# Side-chain changes in a minibinder against UPF0201 protein BRM9_1385

The target is the UPF0201 protein BRM9_1385 from Methanobacteriaceae.

Target sequence: MNCKVVARATVNPTEDLDKIIETLSNVFNYADIVIGENSVTVTGDTSCLVPFKEFLEKRKIRETARKMIIKGWSEESKVITLKLSKQAAFAGMVNLVEDDLSPLGEIEVQISTENVEKFASWLCGQDKK

Starting binder sequence: SKAKKELRKDVKKVIKKEEKKIQKAKSNKGVKRAAQKMFKEEDELNEKYEDELTDDEIYQINLKYTEKMFAENSEKLALKEDDEDDN

In silico complex, binder last:
Amino acid sequence: MNCKVVARATVNPTEDLDKIIETLSNVFNYADIVIGENSVTVTGDTSCLVPFKEFLEKRKIRETARKMIIKGWSEESKVITLKLSKQAAFAGMVNLVEDDLSPLGEIEVQISTENVEKFASWLCGQDKK
Amino acid sequence: SKAKKELRKDVKKVIKKEEKKIQKAKSNKGVKRAAQKMFKEEDELNEKYEDELTDDEIYQINLKYTEKMFAENSEKLALKEDDEDDN
Repeated sequence: MNCKVVARATVNPTEDLDKIIETLSNVFNYADIVIGENSVTVTGDTSCLVPFKEFLEKRKIRETARKMIIKGWSEESKVITLKLSKQAAFAGMVNLVEDDLSPLGEIEVQISTENVEKFASWLCGQDKK
Repeated sequence: SKAKKELRKDVKKVIKKEEKKIQKAKSNKGVKRAAQKMFKEEDELNEKYEDELTDDEIYQINLKYTEKMFAENSEKLALKEDDEDDN
């Protein structure tokens, strides 16, 4: 299974950069990190998602995650877009969010894959008919 | 619907309890500890309702109240540089 992962967390003026980096490190085993003016971006391949996949299994939210992957899939770009709660990630948990409720922003995750169904099965387990 | 009503009640109790601890915390470490406890308590509730509700139904109820609490406490939950370490 090959994919490319780009995850970006906002960094507001009142937030500590080291804490934002810790937040991303809780969920992603990233290969590279880029510090921007107002955000931190981490990137990686399939192994980047190993901690994220483990959280989906432990929280028993694999079915929900599969639905959100399909909903966030763009066939045109071949990219899945997901959002995670920054506060949950800081606590070491994964909350997949759809609404932009947090005034401090979320973590936006973009996953590039050639086959969304195969990717979803790897990440979320096989779908039973 | 009866199970959903009971789950909402239980989730609100968990979140209110841990929200009080978040509001008293003096550092990001204390906030993190309270949030971790809250999620652990949510996992216990998930087990209680797993035979009556789907995983997605349970998740959506937890998510609604958890993320609402995070939004309402955004100032306290900002990932600020710690002044001092809490207990």

All structures and effects on binding described here are computed predictions, not measurements.

1. The first candidate carries A71F, in helix 3 of the binder, where Ala71 rests against the target's Leu101. The predicted effect is unfavorable for binding. Phe71 meets the target's Pro103 instead of Leu101, and the binder's Leu77 loses its contact with target Gln87. The ring may be too bulky to fit beside this target loop without displacing its neighbors. Ala71 stays.

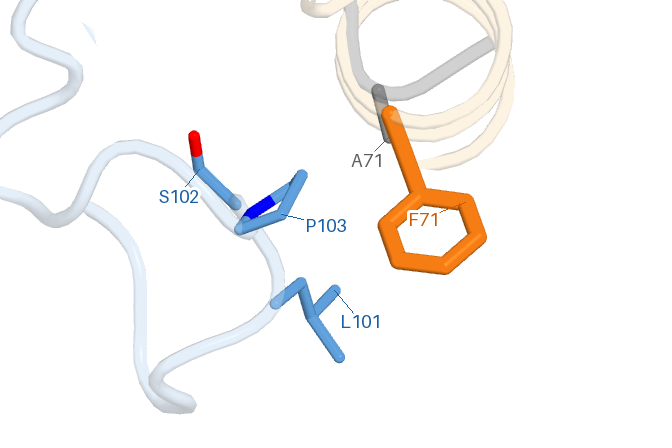
A71F beside target Leu101, Ser102 and Pro103, with the old side chain in gray, the new one in orange and target residues in blue. Only one of the repeated predictions is pictured each time, with dashes for its possible hydrogen bonds; some don't hold up in repeat predictions, and the text doesn't count them.

2. F39I changes a helix 2 phenylalanine that lies against the target's Arg59, Ala88, Ala91 and Met93. With this change, the modelled interaction is undermined. Ile39 keeps only Met93, and a new contact between binder Lys32 and target Ala91 does not make up the difference. A broad ring probably spans this patch in a way that a shorter, branched side chain cannot, and Phe39 is retained.

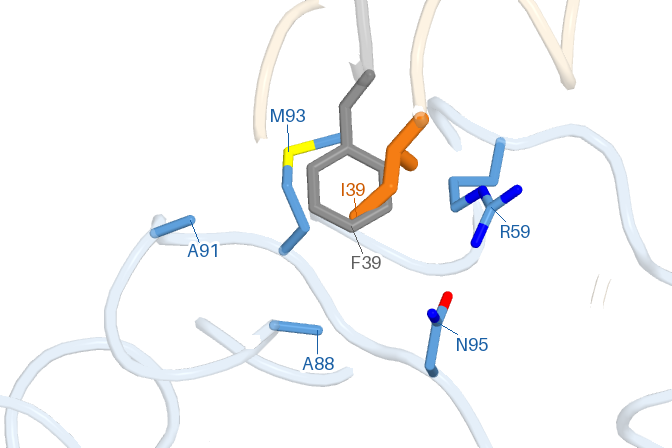
F39I with target Arg59, Ala88, Ala91 and Met93.

3. L79I lies in the loop after helix 3. Leu79 sits against the target's Lys19, Ile20 and Phe90, and its backbone forms a hydrogen bond with that of target Asp16. The variant's predicted interaction gains strength over the best design so far. Ile79 preserves these contacts, adds packing against target Glu15 and Lys86, and makes a backbone hydrogen bond to Glu15. Moving the branch closer to the backbone seems to seat the same hydrophobic volume more snugly. L79I is carried forward.

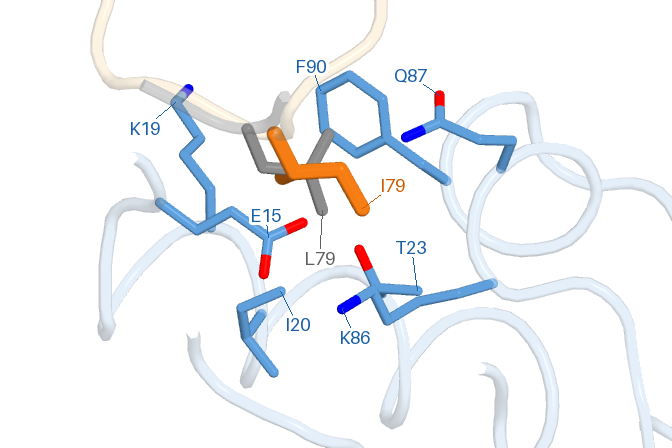
L79I among target Glu15, Lys19, Ile20, Lys86 and Phe90.

4. K32V replaces a helix 2 lysine that forms a salt bridge with the target's Glu22 and leans on its Phe90. The computed effect on binding is unfavorable. Val32 still reaches Phe90 but has no charge to offer Glu22. Lysine can pack with its hydrocarbon stem while pairing through its charged tip, and losing the second role is the likely cost. Lys32 stays.

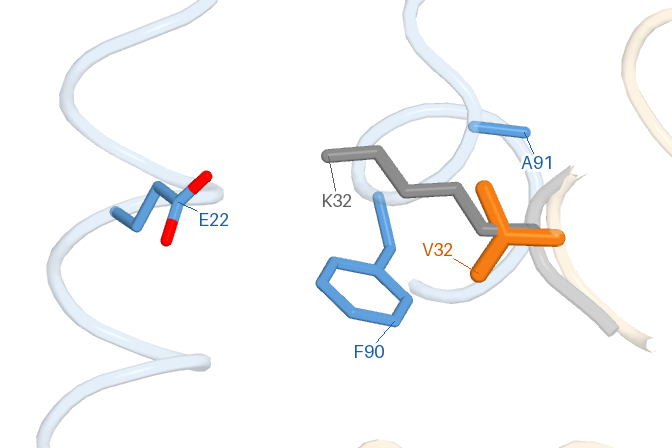
K32V near target Glu22, Phe90 and Ala91.

5. N62Q lengthens a helix 3 asparagine that has no consistent contact with the target. Due to this change, the predicted interaction is reinforced. Gln62 only grazes the target's Arg59, while the binder's Asp43 loses a salt bridge to that same arginine. The extra reach may help, but the contacts do not explain the gain. N62Q joins L79I in the best design so far.

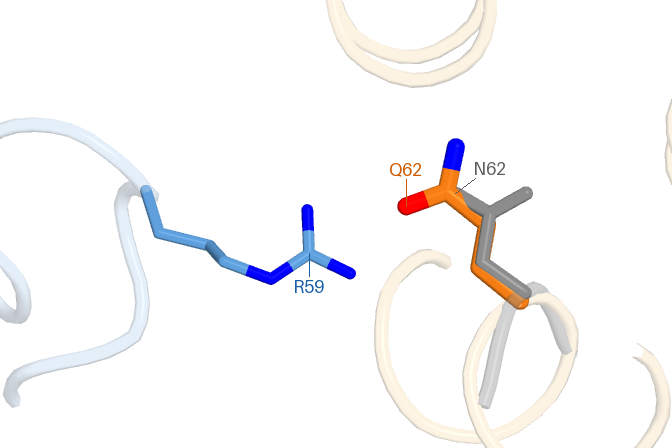
N62Q and the target's Arg59.

6. N28M alters helix 2 at Asn28, which touches the target's Lys19 and Phe90 in the starting design but has no stable partner in the best design so far. The modelled interaction keeps about the same strength. Met28 does reach Lys19 and Phe90, so added contact need not mean added benefit. Perhaps the packing only just repays the cost of ordering a flexible side chain. This candidate is set aside.

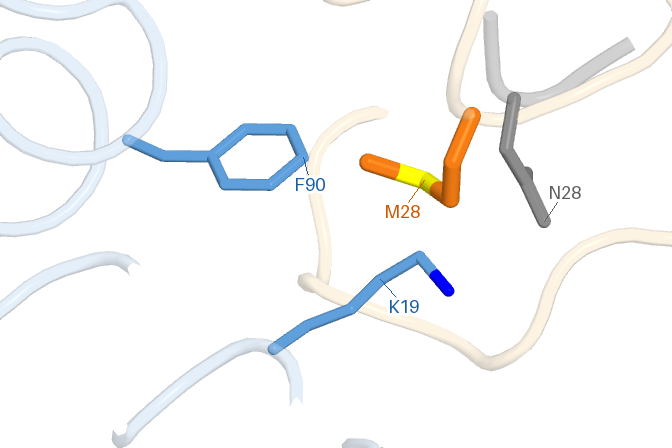
N28M beside target Lys19 and Phe90.

7. E42T replaces a helix 2 glutamate that forms a salt bridge with the target's Arg59. The predicted effect is roughly neutral for binding. Thr42, shorter and uncharged, makes no lasting contact with the target. This suggests that the bridge contributes little, as is common when water competes for both charges. With no gain from the change, Glu42 remains.

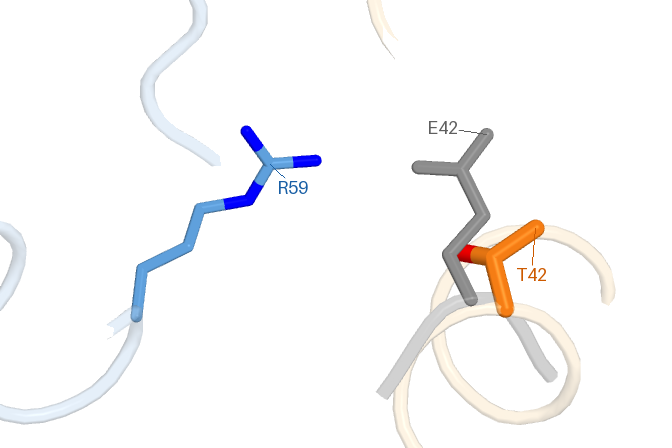
E42T and the target's Arg59.

8. I79V trims the loop isoleucine that nestles among the target's Glu15, Lys19, Ile20, Lys86 and Phe90. As a result, the computed interaction is severely undermined. Val79 keeps the backbone hydrogen bonds to target Glu15 and Asp16 and most of the packing, but no longer reaches Lys86. The bridge from binder Asp43 to target Arg59 returns without rescuing the design. Valine is just one carbon smaller, which suggests that this site needs to be filled closely. Ile79 is kept.

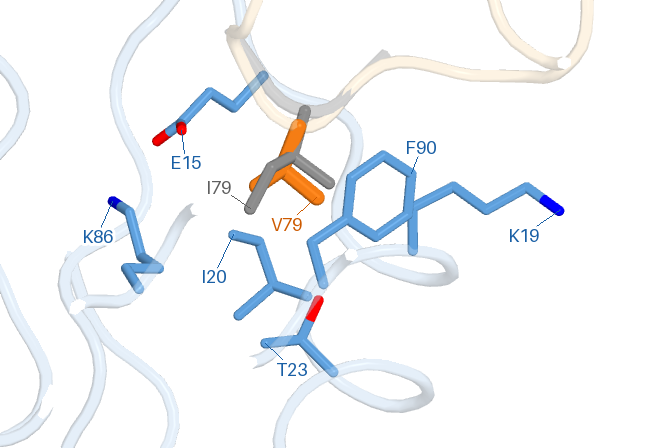
I79V among target Glu15, Lys19, Ile20, Lys86 and Phe90.

9. D56L changes a helix 3 aspartate that hydrogen-bonds to the target's Thr64 and, in the starting design, also pairs with its Lys67. The variant's predicted interaction loses a great deal of strength against the best design so far. Leu56 lies against both Thr64 and Lys67, and binder Asp43 again pairs with target Arg59, but the hydrogen bond is gone. A hydroxyl and a positive charge are probably much better served by a carboxylate than by a hydrocarbon. Asp56 stays.

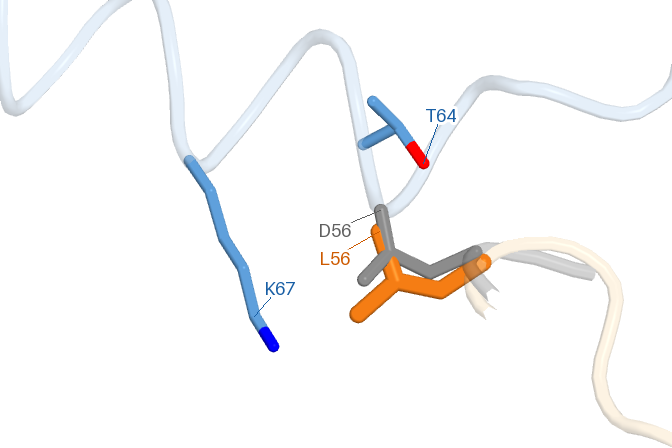
D56L facing target Thr64 and Lys67.

10. I79M puts an unbranched side chain in place of the loop isoleucine, whose packing partners are target Glu15, Lys19, Ile20, Lys86 and Phe90. The modelled effect is strongly unfavorable for binding. Met79 retains most of these partners and the backbone bond to target Asp16, but loses both the packing and the hydrogen bond with Glu15. Taken with leucine and valine, this suggests that the site rewards early branching and sufficient length together, which only isoleucine of the four supplies. Ile79 is retained.

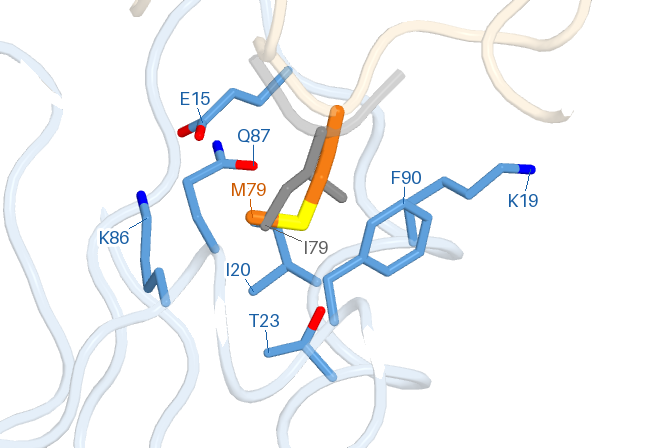
I79M with target Glu15, Lys19, Ile20, Lys86 and Phe90.

11. K80A shortens the next loop residue, a lysine that only brushes the target's Thr14, Asp16 and Lys19. Due to this change, the predicted interaction is weakened. Ala80 makes similarly faint contacts, now including target Glu15, so the contacts offer no clear cause. One possibility is that the lysine's positive charge helps at a distance, attracting the acidic Glu15 and Asp16. Lys80 stays.

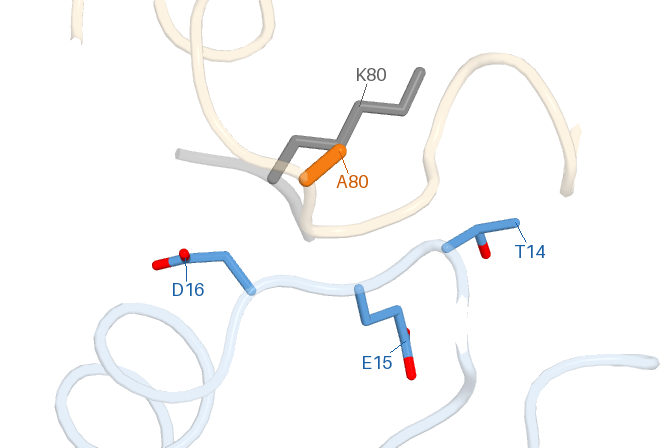
K80A near target Thr14, Glu15 and Asp16.

12. F70A removes a helix 3 ring that rests on the target's Gln87 and Ala88. The computed interaction falls far below that of the best design so far. Ala70 has no dependable target contact, and the loss spreads along the helix: binder Leu63 leaves target Asn95, and binder Glu67 gives up its hydrogen bonds to target Ser85 and Asn95. New contacts from binder Asp43 to target Arg59, and from binder Asp56 to target Glu63 and Thr64, do not compensate. Phe70 appears to hold its helix in position, and it is kept.

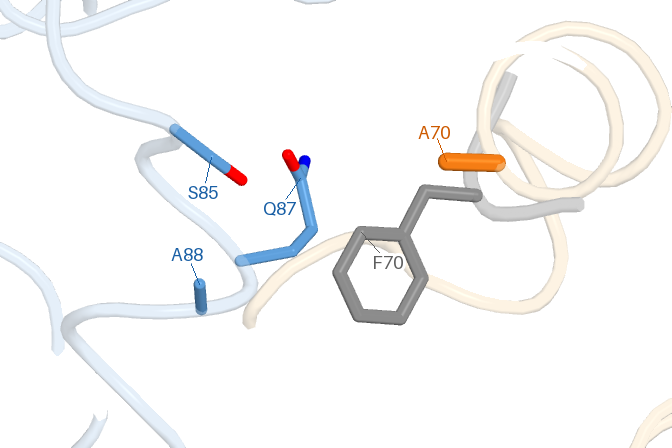
F70A beside target Ser85, Gln87 and Ala88.

13. This candidate combines N28M/N46H/L63V/S74P. In helix 2, Asn28 has no regular partner and Asn46 skims the target's Arg59 and Lys60. Leu63 in helix 3 touches target Asn95, and Ser74 in the loop touches target Pro103 and Leu104. The predicted effect is favorable for binding. Met28 now meets target Phe90 and His46 lies against Lys60, while Val63 and Pro74 keep their predecessors' partners. Elsewhere, binder Ala78 reaches Leu104 and binder Asp43 pairs with Arg59. Proline may steady the loop and histidine may add useful packing, but no single change can be credited, and N28M alone made little difference. All four are carried forward.

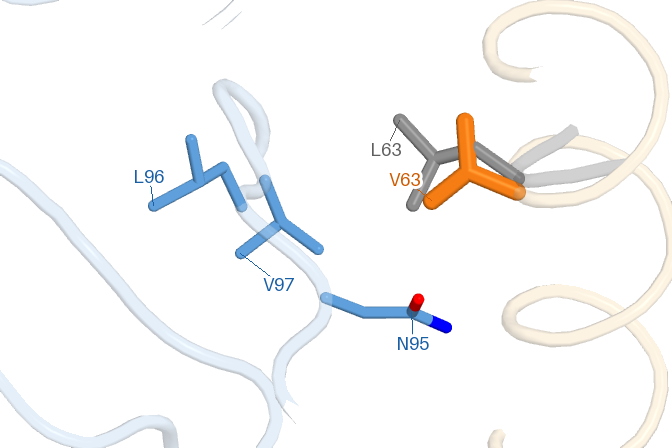
L63V with target Asn95, Leu96 and Val97.

14. E47K reverses the charge of a helix 2 glutamate in marginal contact with the target's Lys60. The modelled interaction is essentially undisturbed. Lys47 finds no stable partner, and the bridge between binder Asp43 and target Arg59 disappears. Position 47 probably lies too far toward the rim for its charge to matter much, and the Asp43 bridge looks dispensable. Glu47 remains.

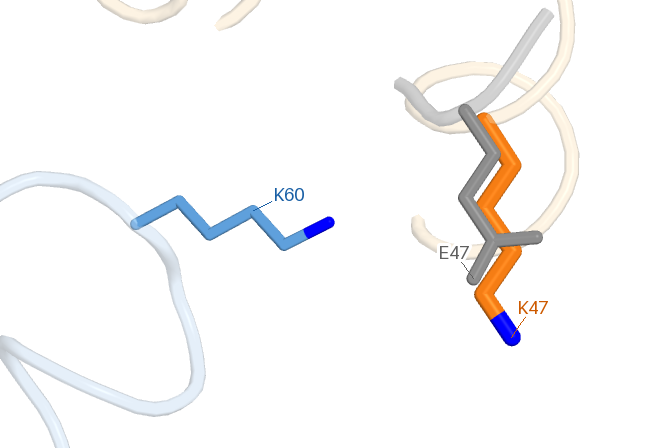
E47K and the target's Lys60.

15. P74L exchanges the loop proline that sits against the target's Pro103 and Leu104. The variant's predicted interaction loses strength against the best design so far. Leu74 touches the same residues, but binder Ala78 comes away from Leu104. Because proline restricts the backbone, its value here may lie in shaping the loop so that later residues meet the target. Pro74 stays.

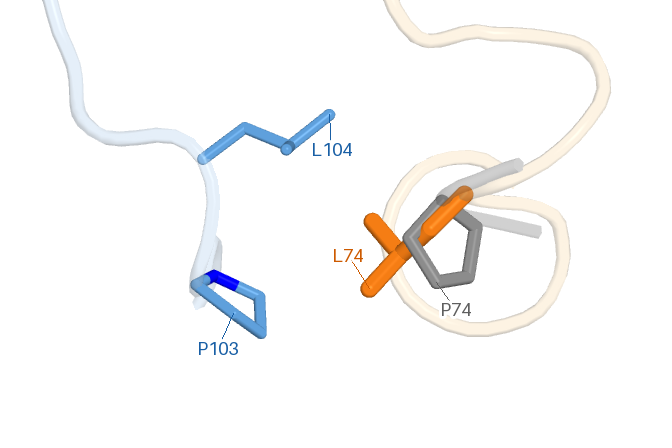
P74L beside target Pro103 and Leu104.

16. D43E/E50K/K68R/A71E spans two helices. In helix 2, Asp43 and Glu50 form salt bridges with the target's Arg59 and Lys60, respectively. In helix 3, Lys68 grazes target Leu101 and Ala71 rests on it. The combined effect is computed to be about neutral for binding. Glu43 only brushes target Lys58 and Met93, Lys50 and Arg68 have no persistent contacts, and Glu71 still touches Leu101. Meanwhile, binder Glu47 takes over the pairing with Lys60, and binder Tyr59 gains contact with target Arg59 as binder Phe39 loses it. Neighbors may be covering for the lost contacts, though opposing effects could also cancel. None of these changes is adopted.

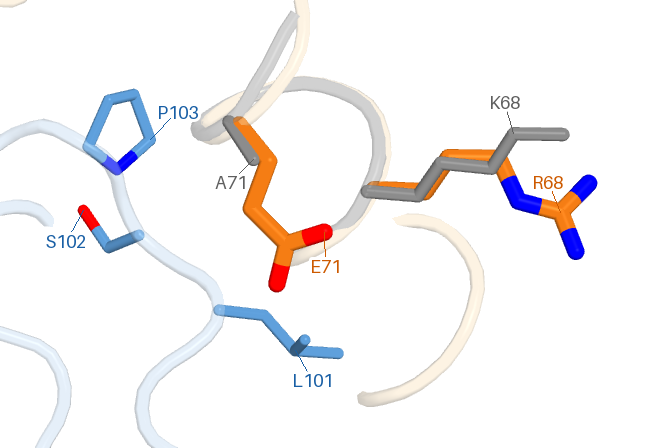
A71E and K68R near target Leu101, Ser102 and Pro103.

17. A71I enlarges the helix 3 alanine that touches the target's Leu101. This leaves the predicted interaction about as it was. Ile71 keeps Leu101 and adds target Ser102, while binder Asp43 loses its bridge to target Arg59. The position seems to tolerate a medium-sized side chain without rewarding it, whereas the phenylalanine tried on the starting design may have exceeded the available room. Ala71 is retained.

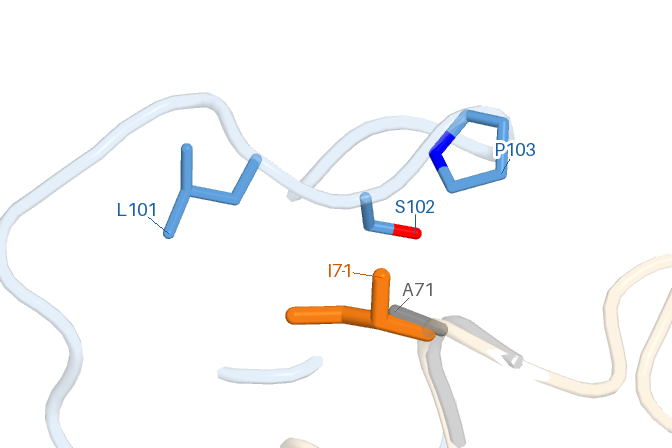
A71I with target Leu101, Ser102 and Pro103.

The best design overall is candidate 13, which differs from the start by N28M/N46H/N62Q/L63V/S74P/L79I. It is predicted to bind far better than the starting design, and its interface is modelled with confidence.

Final binder sequence: SKAKKELRKDVKKVIKKEEKKIQKAKSMKGVKRAAQKMFKEEDELHEKYEDELTDDEIYQIQVKYTEKMFAENPEKLAIKEDDEDDN

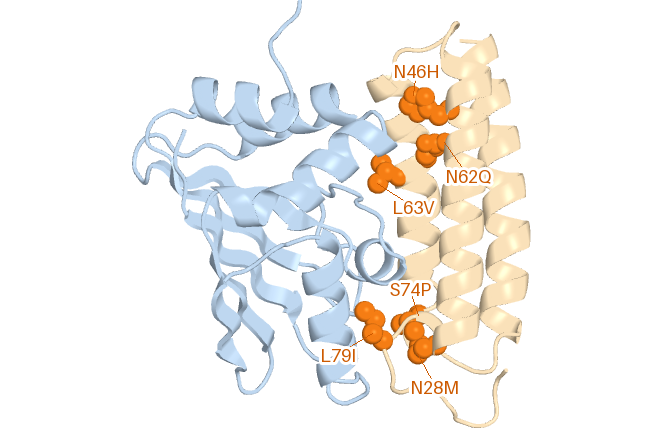
The whole final complex, with the target in pale blue, the binder in pale orange and the side chains that differ from the start as orange spheres.

Against this target, the predictions favor a binder with closely fitted hydrophobic anchors. Phe39 covers target Arg59, Ala88, Ala91 and Met93, and Phe70 rests on target Gln87 and Ala88. Ile79 fills the site around target Lys19, Ile20, Lys86 and Phe90 while its backbone bonds to target Glu15 and Asp16. Among polar residues, the predictions favor a lysine at binder position 32 for target Glu22, an aspartate at 56 for target Thr64 and Lys67, and, for less clear reasons, glutamine at 62 and lysine at 80. Proline is preferred to leucine at 74, beside target Pro103 and Leu104. The binder's Gln36, Tyr59 and Glu67 also form hydrogen bonds across the interface, though no candidate tests them.

The changes to avoid, by the same predictions, are shrinking either aromatic anchor, substituting even a close relative for Ile79, trading the charges at 32, 56 or 80 for nonpolar side chains, and placing a large ring at 71. The binder's acidic residues at 42, 43, 47 and 50, which face target Arg59 and Lys60, appear much more forgiving.